Designing a minibinder for small ribosomal subunit protein bS20

The target is bS20, a protein of the small subunit of the bacterial ribosome, and the starting design is a helical minibinder of 94 residues. All structures and binding outcomes described here come from computation, and none has been measured.

Target sequence: MANIKSQLKRIKTNRKATERNKAVKSEVKTAVRRFREAAAEGNGEKVTEALKVASKKLDKAVSKGVIHQNQAANKKSAMAKKAASL

Starting design: SDNEILNRVFLEVFKKWLAFVEKNIGKDPNSVFNTGFAIQESILESAIAKTSRKVADDLIDLGMDVSNIVYDFLSGNKWEELIEFFRKQISLLQ

Predicted structure:
Amino acid sequence: MANIKSQLKRIKTNRKATERNKAVKSEVKTAVRRFREAAAEGNGEKVTEALKVASKKLDKAVSKGVIHQNQAANKKSAMAKKAASL
Amino acid sequence: SDNEILNRVFLEVFKKWLAFVEKNIGKDPNSVFNTGFAIQESILESAIAKTSRKVADDLIDLGMDVSNIVYDFLSGNKWEELIEFFRKQISLLQ
């Protein structure tokens, strides 16, 4: 049975970068999730703080080579637009 | 199952990426990436809203991996290789 995780695993990665990537990715996942939760609650103060945190984590991920700058810029822009629409 | 959810979501992601890339071969790689990434994120956000925390975390993680792969192909002007990558993933997930 096909498994997307196993299919992408065959793509070569730097093993040390992969271990570091897991930690940086976890920070991004947590921050984005907290932004989504704050936005769903409609809590403007929590949304503003969560946006700041998520933006910092995305910028860190770019500086660490975990994601490309374009990916981070698009995500930050989308989150900022959602926050402004609340 | 969690695996079935991930496979279904990424099957849609790859189909949308393939259709978009096929219509935009040779255009500015950054512009193509930005638009295609927005399409991918729309699909992932919809799926994340409907899934468990564990599956949502996997969707985000795998989404970052797919985006890095696609960007590497586009920035290298490897349009045919990118199309074959999507076709292979679609075939394996169907």

The binder meets the target with four helices. Phe10 and Phe14 of helix 1 rest on target Ile4, while helix 4 lies against target Ile4, Gln7, Leu8 and Ile11. Helix 2 meets target Asn70, Gln71 and Asn74 and offers glutamates to target Arg36 and Lys75. Helix 3 runs past target Lys5, Lys25, Lys29 and Arg33 and reaches the loop around target His68.

Each candidate makes a mutation in the binder and is compared with the working design, the best one up to that point.

Candidate 1. What does N7D, in helix 1, do? Prediction: the ranking stays about level. Binder Asn7 hydrogen-bonds to the backbone of target Ala2 and Ile4. Aspartate keeps the bond to Ile4 and rests against target Asn3, and farther away binder Asp72 gains a salt bridge to target Arg15. These shifts bring no net advantage, so the starting design remains the working design.

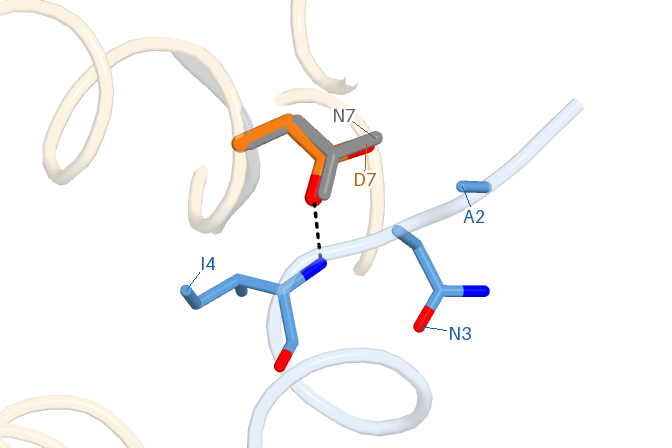
N7D beside target Ala2, Asn3 and Ile4, with the old side chain in gray, the new one in orange and target residues in blue. Throughout, dashed lines are the polar contacts of just the one model drawn; the text follows the consensus of the predictions, so the two can differ.

Candidate 2. How does N3L, near the start of helix 1, compare? Prediction: affinity is essentially unchanged. Binder Asn3 touches and hydrogen-bonds to the target's own Asn3. Leucine cannot form that bond, but it lies against both Met1 and Asn3 of the target. Nonpolar contact appears to serve about as well here, and the mutation is not kept.

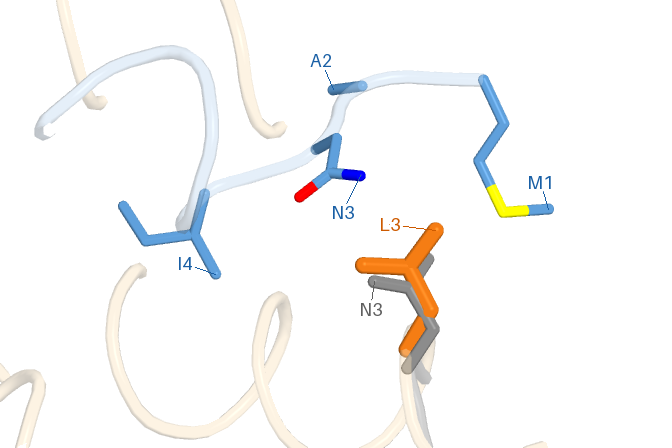
N3L with target Met1, Ala2, Asn3 and Ile4.

Candidate 3. What follows from G76A, in helix 3? Prediction: the candidate ranks alongside the working design. Neither the glycine nor the alanine has a lasting contact with the target. Alanine generally suits a helix better than glycine, but no benefit shows here, and Gly76 stays.

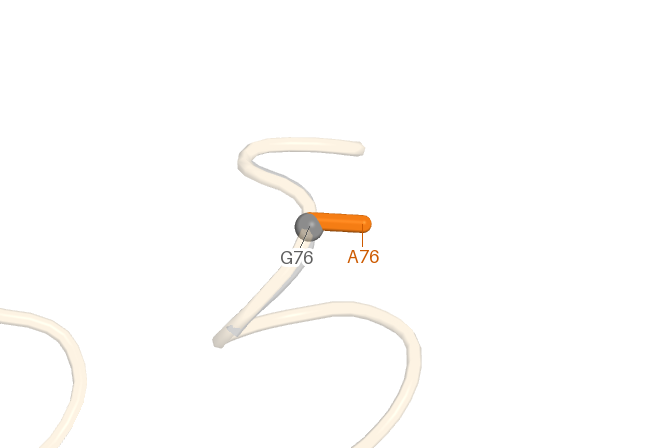
G76A, with no target residue near enough to be drawn.

Candidate 4. How does N3Q fare? Prediction: it comes out neither ahead nor behind. Glutamine carries the same amide as asparagine on a longer arm, and it still touches target Asn3 but loses the hydrogen bond. Since leucine also gives up that bond without cost, the bond probably contributes little. The binder retains Asn3.

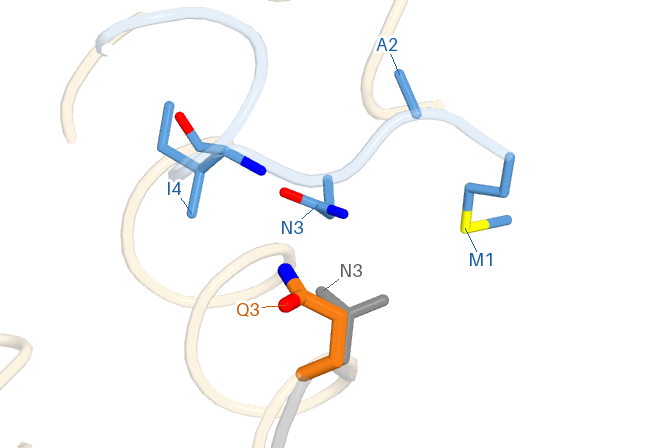
N3Q with target Met1, Ala2, Asn3 and Ile4.

Candidate 5. What is the effect of D72I, in helix 3? Prediction: it falls far behind. Binder Asp72 hydrogen-bonds to target His68, whereas the isoleucine version yields no reliable placement on the target, so its contacts cannot be read. Isoleucine has neither a charge nor a side-chain acceptor, which suggests that this spot needs a polar partner for the histidine. Asp72 is retained.

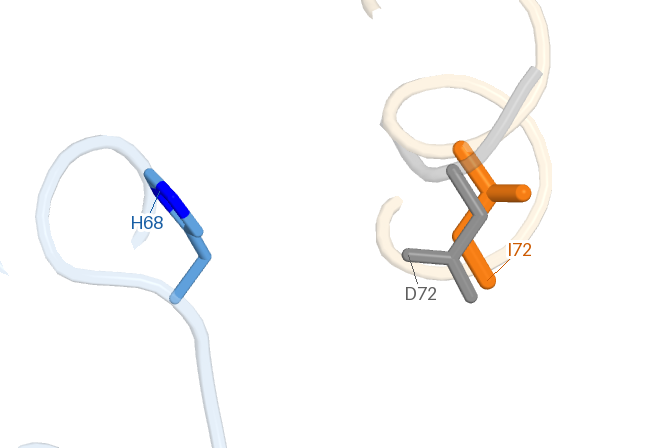
D72I next to target His68.

Candidate 6. Where does D61E, in helix 3, rank? Prediction: about even with the working design. Binder Asp61 forms a salt bridge with target Lys25 and leans on target Lys29. The longer glutamate reverses those roles, pairing with Lys29 and leaning on Lys25. Either acid finds a lysine, which may explain the tie, and the aspartate stays.

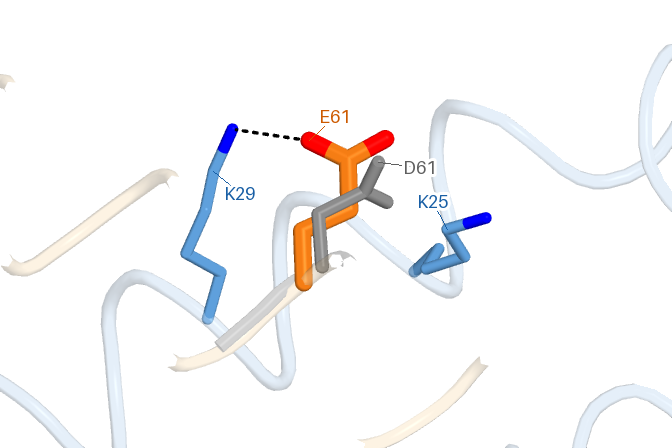
D61E with target Lys25 and Lys29.

Candidate 7. What happens with R53P, in helix 3? Prediction: there is no appreciable change in affinity. Binder Arg53 lies against target Arg33, putting two positive charges close together. Proline has no persistent contact with the target, so it removes both the repulsion and the packing. The two may offset each other, or both may be minor. The mutation is not adopted.

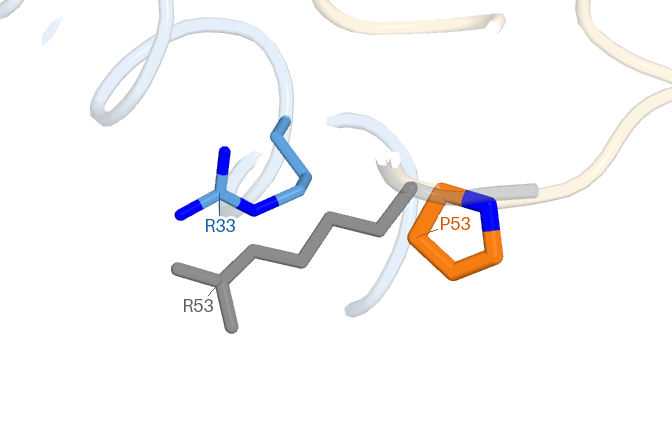
R53P near target Arg33.

Candidate 8. How does I60E, in helix 3, compare? Prediction: it comes out far ahead. Binder Ile60 only packs against target Lys29. Glutamate preserves that contact and adds salt bridges to target Arg36 and Lys75, while neighboring binder Asp61 gains one to target Lys29. The likely reason is that an acid now complements a cluster of positive charges where the isoleucine could offer only nonpolar surface. I60E joins the working design.

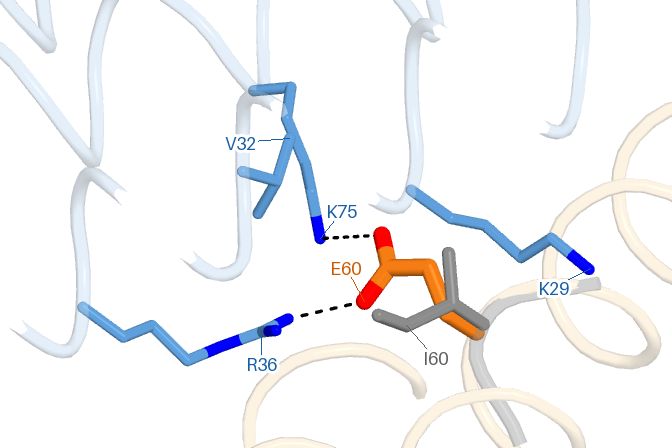
I60E with target Lys29, Val32, Arg36 and Lys75.

Candidate 9. What does A38D, in helix 2, do? Prediction: the ranking holds steady. Binder Ala38 has no stable contact with the target, and aspartate merely grazes target Asn74. The new acid forms no salt bridge, suggesting that negative charge needs a partner within reach to be useful. Ala38 stays.

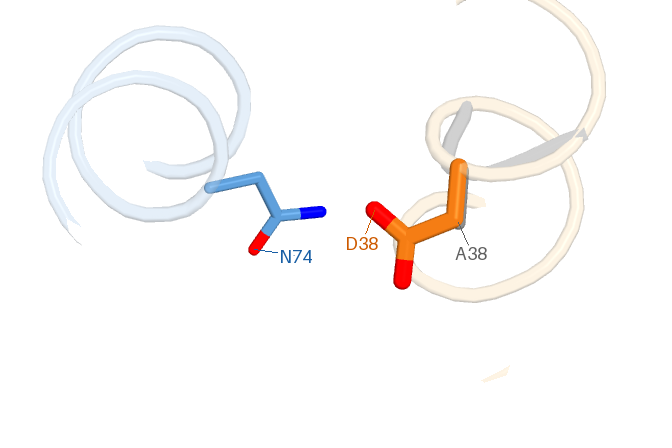
A38D near target Asn74.

Candidate 10. What follows from E60N? Prediction: affinity decreases sharply. Binder Glu60 rests on target Lys29 and pairs with target Arg36 and Lys75, but with asparagine the complex cannot be modelled with confidence. Asparagine is polar, yet shorter and uncharged. As both it and isoleucine trail glutamate by a wide margin, the position seems to call for a negative charge with enough reach. Glu60 is kept.

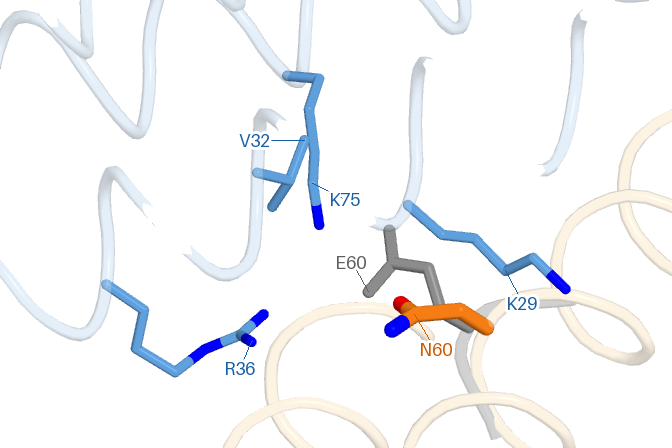
E60N with target Lys29, Val32, Arg36 and Lys75.

Candidate 11. How does M64L, in helix 3, fare? Prediction: it ranks much lower. Binder Met64 lies against target Lys25, Lys29 and Ile67, of which leucine keeps only Lys25. Binder Glu45 also loses its salt bridge to target Lys75, and the hydrogen bond to target Gln71 passes from binder Asn68 to binder Ser67. Both side chains at position 64 are hydrophobic, so shape is the probable cause: flexible, unbranched methionine can extend where leucine cannot. Met64 remains.

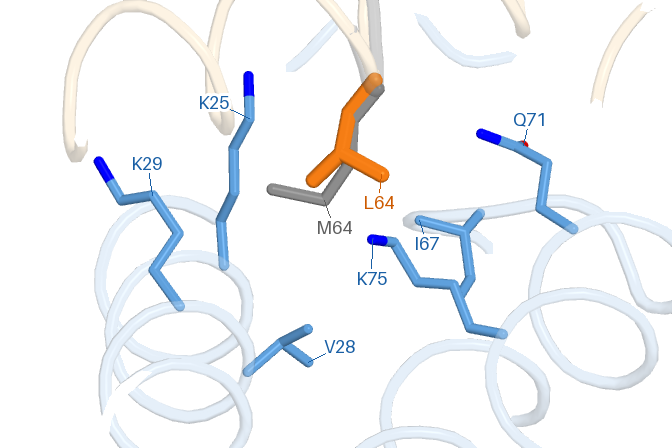
M64L among target Lys25, Val28, Lys29, Ile67, Gln71 and Lys75.

Candidate 12. What is the effect of N7M? Prediction: it ties with the working design. Methionine gives up the hydrogen bonds from binder Asn7 to the backbone of target Ala2 and Ile4, and settles against target Met1. Binder Phe14 loses touch with target Ile4, while binder Gln89 gains a hydrogen bond to target Gln7. This end of the interface seems able to rearrange at little cost. The mutation is set aside.

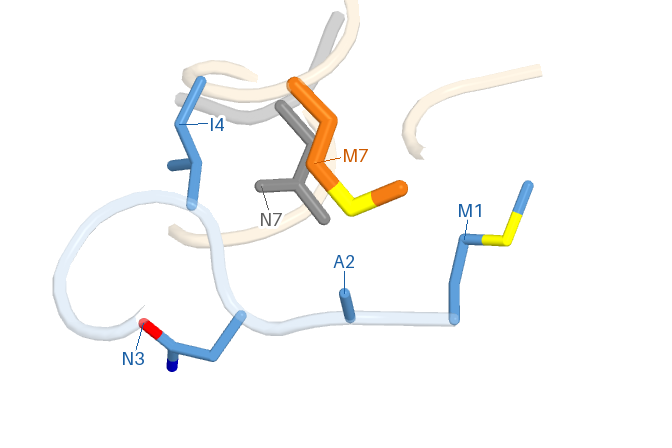
N7M with target Met1, Ala2, Asn3 and Ile4.

Candidate 13. Where does Y71F, in helix 3, rank? Prediction: at much the same level. Binder Tyr71 packs against target His68, and phenylalanine does likewise, with binder Asp72 picking up a backbone hydrogen bond to target Asn14. The ring appears to supply the contact with little help from the hydroxyl. Tyr71 stays.

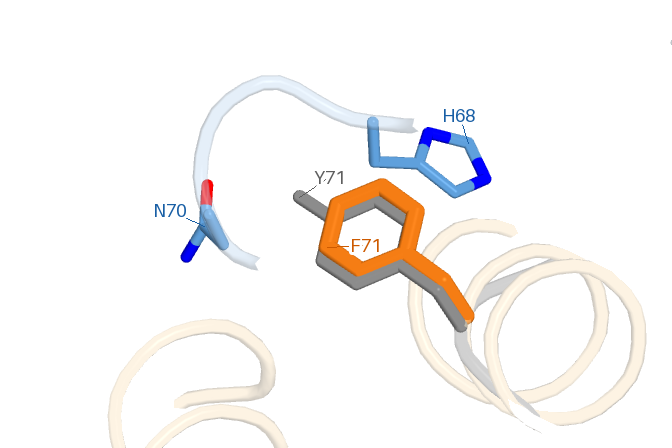
Y71F beside target His68 and Asn70.

Candidate 14. What happens with K54R, in helix 3? Prediction: affinity hardly moves. Binder Lys54 sits near the like charge of target Lys5. Arginine is also positive but makes no regular contact with the target. Ending that close approach brings no gain, so the repulsion is probably weak, and the working design keeps Lys54.

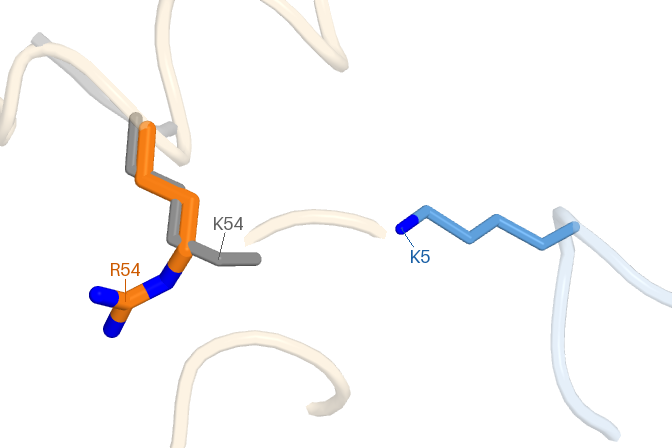
K54R near target Lys5.

Candidate 15. How does L93I, at the end of helix 4, compare? Prediction: the two designs rank about equally. Binder Leu93 rests on target Ile4. Isoleucine, which branches closer to the backbone, loses that contact and only brushes target Met1 and Gln7. Exact packing at this end of the binder seems to matter little, and Leu93 is left in place.

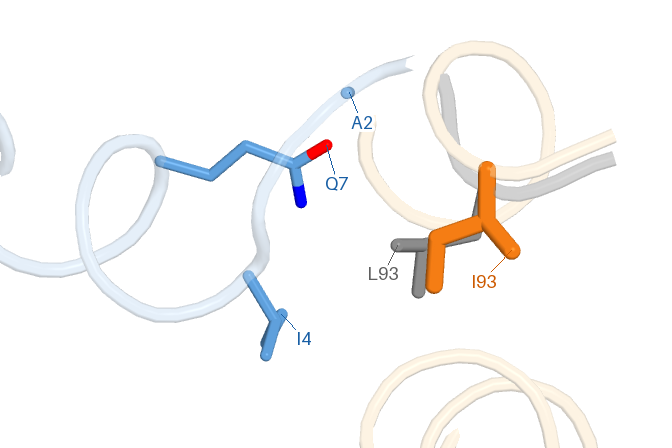
L93I with target Ala2, Ile4 and Gln7.

Candidate 16. What does N7R do? Prediction: the ranking is again about the same. Arginine loses the bonds that binder Asn7 makes to the target backbone and finds no lasting partner, while binder Leu6 and Leu62 come to rest on target Ile4. With aspartate, methionine and arginine all matching asparagine, position 7 appears to have little chemical preference. Asn7 stays.

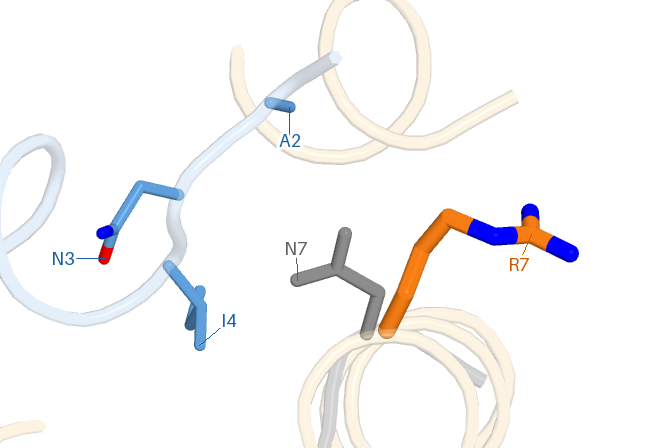
N7R with target Ala2, Asn3 and Ile4.

Candidate 17. What follows from S67M, in helix 3? Prediction: affinity increases. Binder Ser67 touches target Gln71, and so does methionine. Nearby, binder Phe37 shifts from target Gln71 to target Lys75, and binder Asn34 loses a hydrogen bond to target Asn70. The larger side chain may fill the space beside Gln71 more completely, though the contacts alone do not settle the cause. S67M is carried forward alongside I60E.

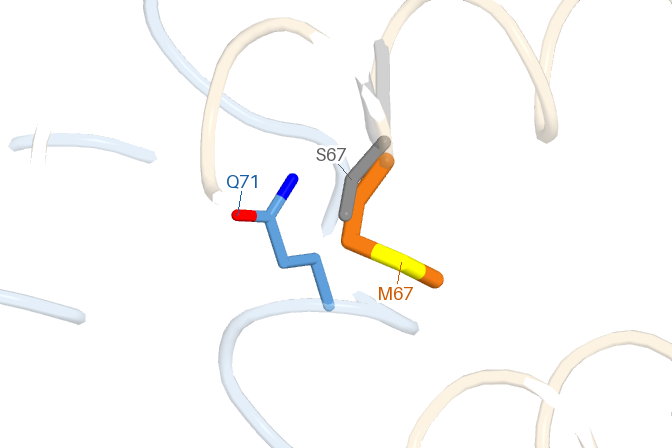
S67M next to target Gln71.

Candidate 18. How does F33Y, in helix 2, fare? Prediction: it draws level with the working design. Binder Phe33 lies against target Asn70 and Gln71. Tyrosine preserves this packing and adds a hydrogen bond to the backbone of Gln71. The new bond may only repay the cost of taking the hydroxyl away from water, and Phe33 is retained.

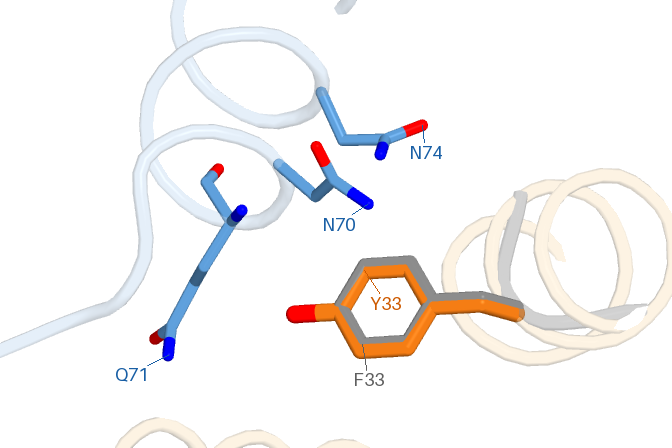
F33Y with target Asn70, Gln71 and Asn74.

Candidate 19. What is the effect of D57T, in helix 3? Prediction: it comes out behind. In the working design, binder Asp57 forms a salt bridge with target Arg33. Neutral threonine loses it and rests on target Lys29 instead. New contacts from binder Asn68 to target Arg15 and from binder Asp72 to target Asn14 do not compensate, suggesting that the charge pair matters. Asp57 is kept.

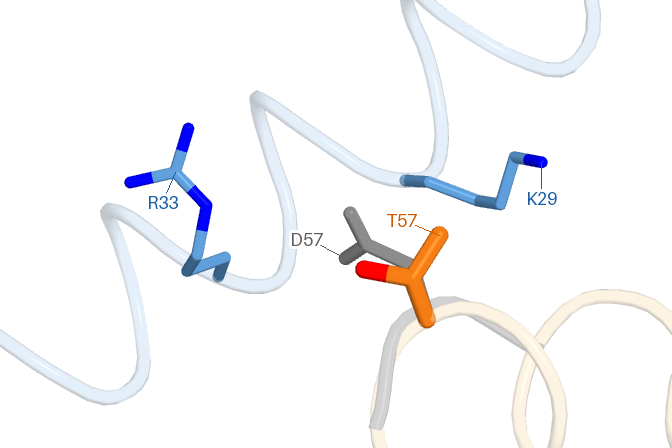
D57T with target Lys29 and Arg33.

The best design overall carries I60E/S67M. It ranks far higher than the starting design in the prediction, and its interface is modelled with confidence.

Final design: SDNEILNRVFLEVFKKWLAFVEKNIGKDPNSVFNTGFAIQESILESAIAKTSRKVADDLEDLGMDVMNIVYDFLSGNKWEELIEFFRKQISLLQ

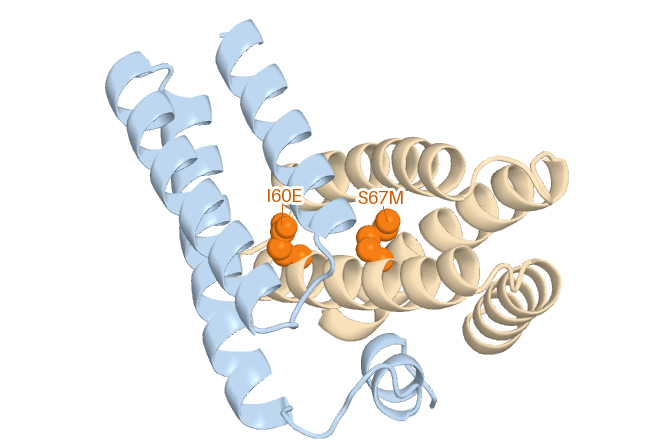
The whole final complex, with the target in pale blue, the binder in pale orange and the side chains that differ from the start as orange spheres.

What does this target want from a binder? The predictions favor acids placed within reach of its basic side chains, and every mutation that moves the ranking lies in binder helix 3. The clearest case is glutamate at binder position 60, facing target Arg36 and Lys75. Aspartate at 57 pairs with target Arg33, aspartate at 72 hydrogen-bonds to target His68, and either acid serves at 61, beside target Lys25 and Lys29. Binder Glu41, Glu45, Asp58 and Asp65 add salt bridges in the final model, although their importance is untested.

Alongside these charges, the predictions favor long, flexible nonpolar side chains: methionine at binder position 64, against target Lys25, Val28, Ile67 and Gln71, and methionine at 67, against target Gln71. Phenylalanine and tyrosine do equally well at binder positions 33 and 71, and positions 3, 7, 38, 53, 54, 76 and 93 tolerate the mutations tried without gaining from them. The choices to avoid, on these predictions, are an uncharged replacement for the acid at binder position 57, 60 or 72, leucine at 64, and a return to the small serine at 67.